Reshaping a minibinder against a bacterial thioredoxin family protein

The target, a bacterial thioredoxin family protein, has this sequence: MPAIIKIGKTAVGLFGLEAAVSKLKSLPESDTMPPAEAARKLLDIIGKKNYIPASARDLYLEALAGVWMEKHAPAGRERKRHLEIRILGPGCESCNRLEKTILSILDQKNIAADIHHVKDLDSIWRYEVFHTPALVINDEVLFAGRIPSRVKLENWIVELAEECSMPDHN

We start from this 73-residue helical minibinder: SDELKKLSDKQRLELMFAIYDILRHEKDPKLIKEGMEMMEEIADYISEEYRKKNGDRIFEIQQLYARLLEANQ

Modelled complex:
């Protein structure tokens, strides 16, 4: 399990990450802690030992959420086998339009995916996005607030789908 | 660790760089693991104040640490 994140081309190691994960795992609420909340708590702990640029904060939070999910993966977790798409939003018109656009892309491109519309505000807050609608694919927040063009959404979905079905060539 | 308490934060950071220079040439996985654990311990002693003022140097050692982590996989 690497304690490494990428900033552009640069790999950066995190001092104290394993200890921070262990500390957080010892809490009784760890089994139900959302990955975004766990990431924020981990960032607070490791921020005392590492230099974390303010401009990279979201990158660190995403990476730490991934580390937490890897350490706390439920039994039967499936990675790189299918797209898991989550739309975060309380069911507003723009949230519903986003969902329809994504479904249209999946159908047009013949891509199999699990799609979930997360409407519960407490659940949405656990992802720590500041604006809705937000789009999460395979645990990566792609955007929050401003909906990208259909072309950009399509390119992201196709690229991520190909990553799920392809062997690692690197 | 008693010797780490006597060092300044600057000396602690320089020790981390020195350990990296040794470990980058080391082939024994046990010694690499022990050296990486020493780097982790030293990082615990560096004060928040020093880290904030010297973020570029801390960032540099984090990059070197990443190289050790990748090589130890």

The site on the target includes strand residues Ile4 and Thr10 through Gly13, the adjoining loop with Phe15 and Gly16, and a stretch from Gly47 to Tyr51 where a helix runs into a loop. The binder meets it mainly with its third, fourth and fifth helices. All the structures and binding effects here come from computation, and none is an experimental finding. We compare each mutant with the reference, the best design so far.

The first mutant, R51K, is predicted to be harmful. In the binder's fourth helix, Arg51 hydrogen-bonds to the backbone of target Gly47, Lys48 and Asn50, and rests against Lys48 through Asn50. With lysine, the complex cannot be placed reliably. The charge is unchanged, so the likely loss is arginine's broad guanidinium group, which can reach several backbone carbonyls at once. We keep the starting design.

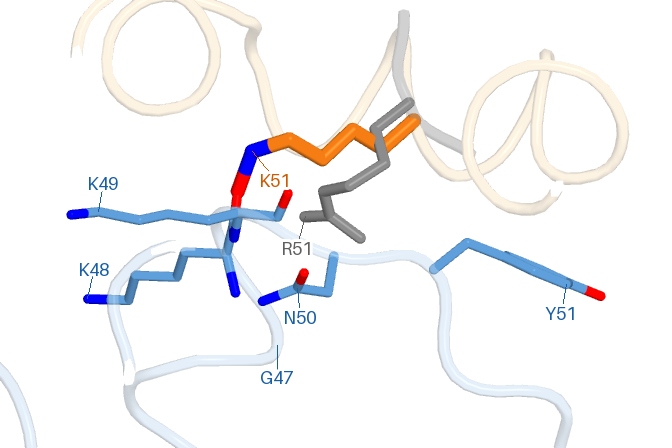
R51K beside target Gly47 through Tyr51, with the old side chain gray, the new one orange and target residues blue. These views use one predicted model apiece and draw its polar contacts as dashes; only those that persist from model to model count as bonds in the text.

Next come I58L and L69A in the fifth helix, a pair predicted to be neutral. Leu58 lies against target Asn50 and Tyr51 as isoleucine did, and Ala69 still reaches target Ile4. Elsewhere, a few contacts drop away, including binder Met39 with target Phe15. Both positions seem to allow some change of hydrophobic shape, but the reference stays.

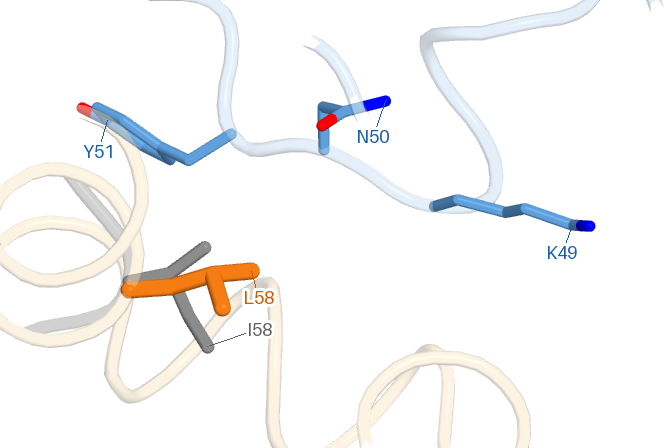
I58L near target Lys49, Asn50 and Tyr51, with the old binder laid onto the new pose.

Combining K52Q with Q62N is predicted to be beneficial. Binder Lys52 had no steady partner, and glutamine only grazes target Tyr51. In the fifth helix, the shorter Asn62 keeps the hydrogen bonds to target Gly13 and forms one to Asn50, giving up glutamine's packing on Val12 and Phe15 and its bond to the Tyr51 backbone. Binder Glu40 also gains a salt bridge to target Lys49. A compact amide may suit the space between Gly13 and Asn50, though we cannot separate the two substitutions. Both enter the reference.

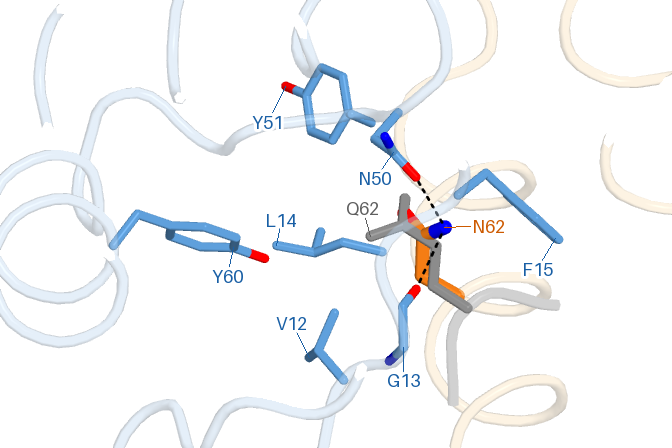
Q62N among target Val12 through Phe15, Asn50, Tyr51 and Tyr60.

For F59Y with E70G, the prediction is strongly deleterious, and no dependable pose emerges. Binder Phe59 was lying on target Val12 and Pro53, while Glu70 only brushed target Ile4 and Ala11. Tyrosine brings a hydroxyl to a nonpolar contact, and glycine may loosen the fifth helix. Either could be responsible, and neither is kept.

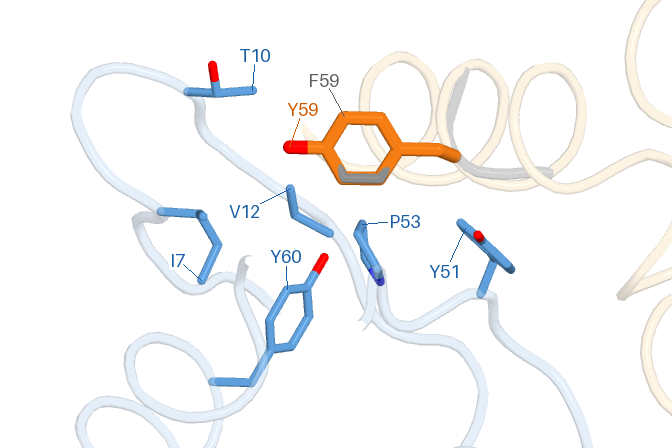
F59Y laid onto the earlier pose, near target Val12, Tyr51 and Pro53.

Pairing R51K with I58E is predicted to be very harmful, leaving the binding mode uncertain. Besides losing the arginine's backbone hydrogen bonds, the binder now has a charge where Ile58 covered target Asn50 and Tyr51. The drop is larger than for R51K alone, which suggests a cost for glutamate, although that earlier test used a different reference.

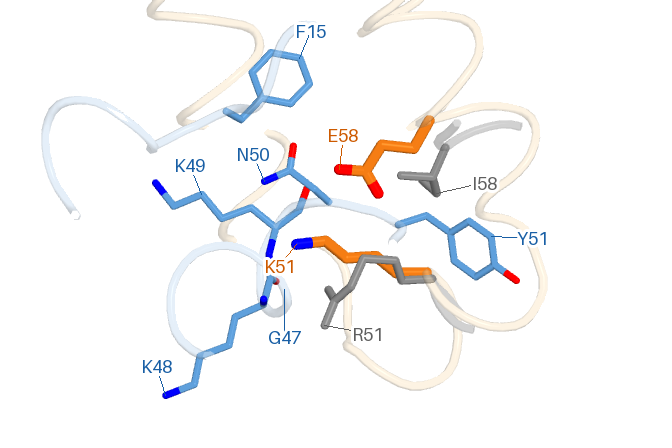
R51K and I58E laid onto the earlier pose, beside target Phe15 and Gly47 through Tyr51.

The mutant carrying E40L, D44M and G55A is also predicted to be severely deleterious. In the binder's third helix, Glu40 and Asp44 both formed salt bridges with target Lys49, and Glu40 bonded to the Gly16 backbone. Leucine and methionine side chains can do neither. Alanine also adds bulk where binder Gly55 skimmed target Tyr51. Losing the acids is a plausible cause, but there is no trustworthy pose to check.

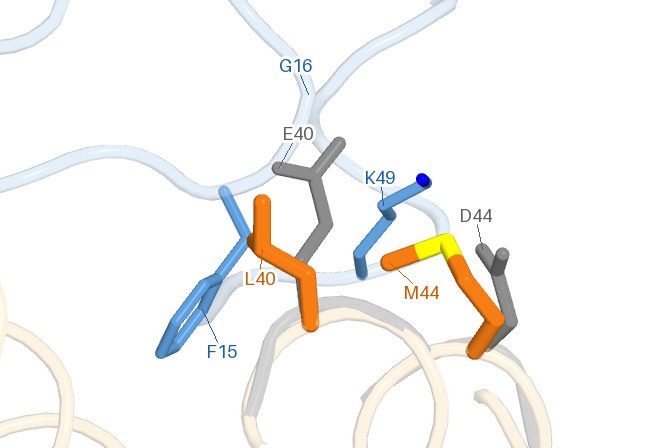
E40L and D44M laid onto the earlier pose, near target Phe15, Gly16 and Lys49.

Together, R51L, I58V and Q63N are predicted to be highly harmful. Leucine cannot supply arginine's hydrogen bonds, valine has less reach toward target Tyr51, and asparagine shortens the side chain that lay on target Thr10. The placement is again unreliable. This fits a need for Arg51, without clearing the other substitutions.

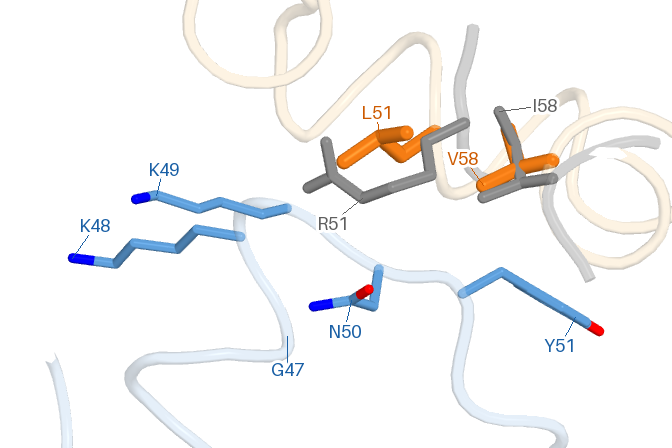
R51L and I58V beside target Gly47 through Tyr51.

A66I, on its own, is predicted to be strongly deleterious. Binder Ala66 sits against Ala11 and Val12 of the target strand, and with isoleucine the model finds no convincing complex. We can infer that the helix passes too close here to admit a larger side chain. Alanine stays.

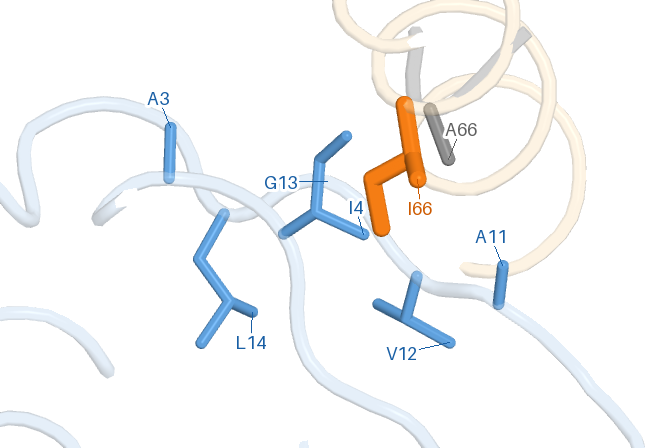
A66I laid onto the earlier pose, facing target Ala3, Ile4 and Ala11 through Leu14.

The substitution F59L is predicted to be harmless, with no clear gain. Binder Leu59 keeps the contact with target Pro53 and exchanges Val12 for Tyr51. Some packing appears elsewhere, while the salt bridge from binder Glu40 to target Lys49 disappears. An aromatic ring seems dispensable here, but the reference retains Phe59.

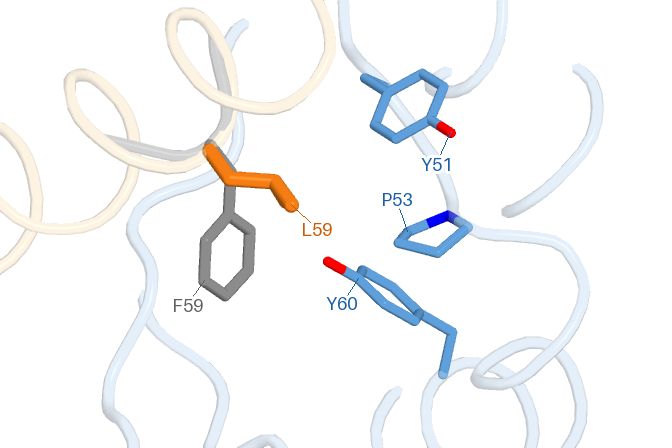
F59L near target Tyr51, Pro53 and Tyr60, with the old binder laid onto the new pose.

With A43P, F59E and A66I, the predicted effect is very harmful, and the pose is unresolved. Proline may distort the third helix where Ala43 touched target Phe15, and glutamate brings charge toward target Val12 and Pro53. Since A66I was so costly alone, we learn little about its companions.

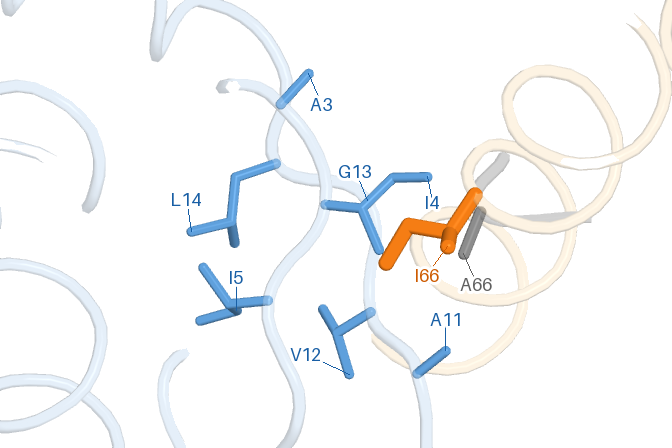
A66I laid onto the earlier pose, near target Ala3 through Ile5 and Ala11 through Leu14.

F59M plus A66Q is predicted to be severely deleterious, without a credible pose. Methionine preserves the nonpolar character facing target Val12 and Pro53, whereas glutamine adds length and polarity against Ala11 and Val12. Crowding at binder position 66 would agree with the isoleucine result, though methionine may contribute.

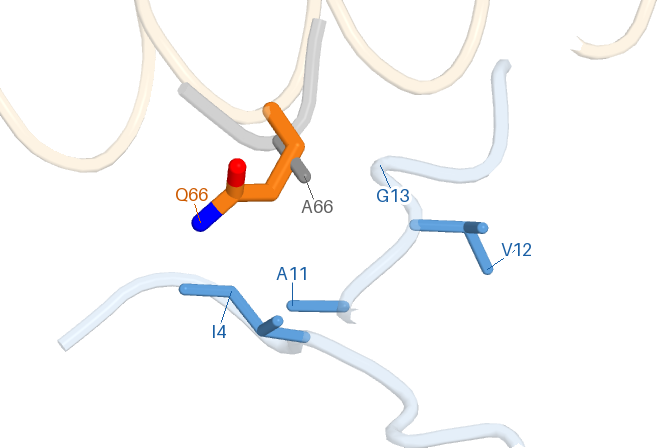
A66Q beside target Ile4, Ala11, Val12 and Gly13.

Now take E40N, A43Q and Y65H, a combination predicted to be highly harmful. All three original binder residues touched target Phe15. Asparagine removes the charge that paired with target Lys49, glutamine enlarges a small contact, and histidine offers a smaller, more polar ring to target Gly13 and Phe15. The surroundings of Phe15 may be disrupted, but the pose is too uncertain to say. The reference still holds.

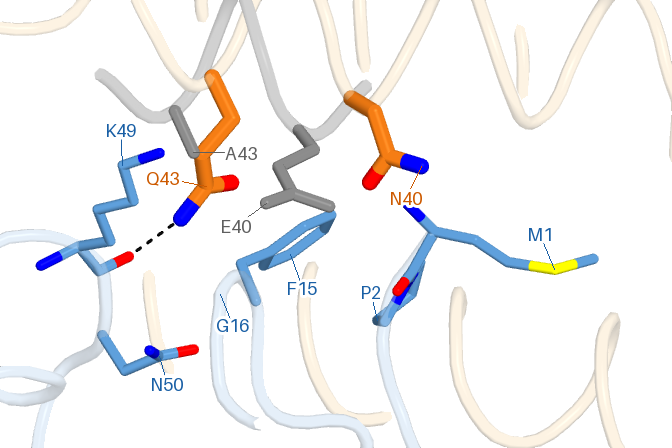
E40N and A43Q near target Phe15, Gly16, Lys49 and Asn50.

N62H is predicted to be deleterious. Histidine keeps the bonds to target Gly13 and behaves much like the original glutamine, packing on Val12 and Phe15 and bonding to the Tyr51 backbone. The hydrogen bond to target Asn50 goes, as does binder Ile58's contact with that residue. Extra packing apparently does not make up for the short amide's fit, so Asn62 remains.

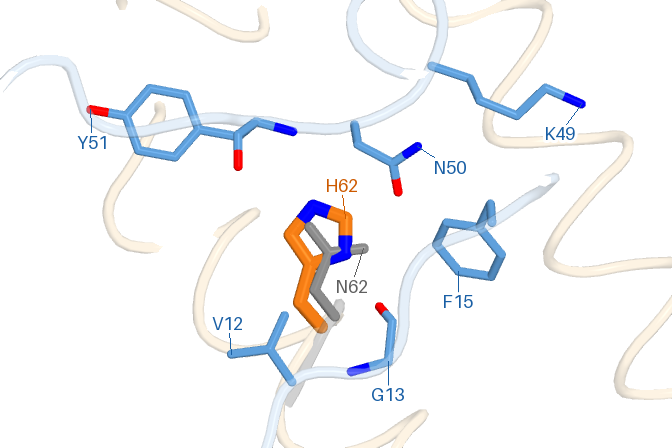
N62H among target Val12, Gly13, Phe15 and Lys49 through Tyr51.

For E40D, the predicted effect is helpful. Binder Asp40 preserves the packing on target Phe15, the bond to the Gly16 backbone and the salt bridge with Lys49. Its own backbone now also hydrogen-bonds to Lys49, and binder Ala43 comes into contact with that lysine. The shorter acid may let the third helix settle closer while keeping the charge. This mutant becomes the reference.

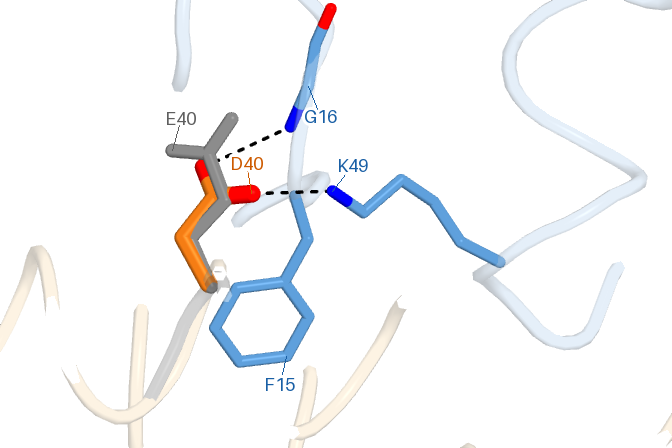
E40D near target Phe15, Gly16 and Lys49, with the old binder laid onto the new pose.

M36L, I58M and Q63V together are predicted to be beneficial. Binder position 36 has no steady target contact before or after. Met58 keeps isoleucine's contact with target Tyr51 but leaves Asn50, and binder Gln52 now rests on Tyr51 too. Where Gln63 packed on target Thr10, valine lightly touches Thr10, Ala11 and Val12. These contacts do not clearly explain the gain or single out a substitution. All three are carried forward.

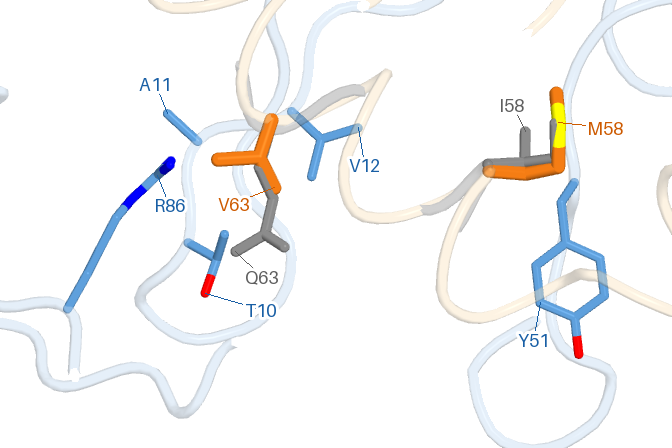
Q63V and I58M near target Thr10 through Val12, Tyr51 and Arg86, with the old binder laid onto the new pose.

That mutant is the best overall, carrying M36L, E40D, K52Q, I58M, Q62N and Q63V. It is predicted to be far better than the starting design, with a confidently modelled interface, and its sequence is: SDELKKLSDKQRLELMFAIYDILRHEKDPKLIKEGLEMMDEIADYISEEYRQKNGDRMFEINVLYARLLEANQ

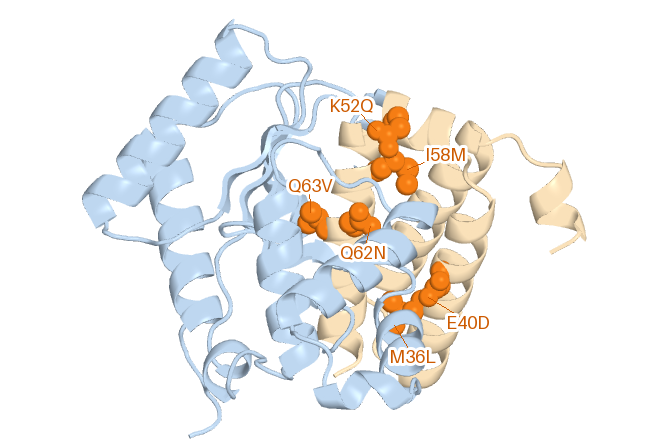
The whole final complex, with the target pale blue, the binder pale orange and side chains that differ from the start as orange spheres.

So what does this target want? The predictions favor arginine at binder position 51, bonding to the backbone of target Gly47 and Lys48. They favor a short amide at 62, between target Gly13 and Asn50, and a small alanine at 66 against the target strand. Target Lys49 is met by acids at binder positions 40 and 44, with aspartate preferred at 40.

Around these, the favored designs cover target Phe15 with binder Met16, Met39, Ala43 and Tyr65, and keep hydrophobic side chains at 58 and 59, near target Tyr51 and Val12, where some variation is tolerated. The clearest things to avoid, by prediction, are lysine at 51, histidine at 62 and bulk at 66. Removing the acids, putting charge at 58 or 59, and placing proline or glycine in the contact helices also look unfavorable, though we see those changes only in combinations.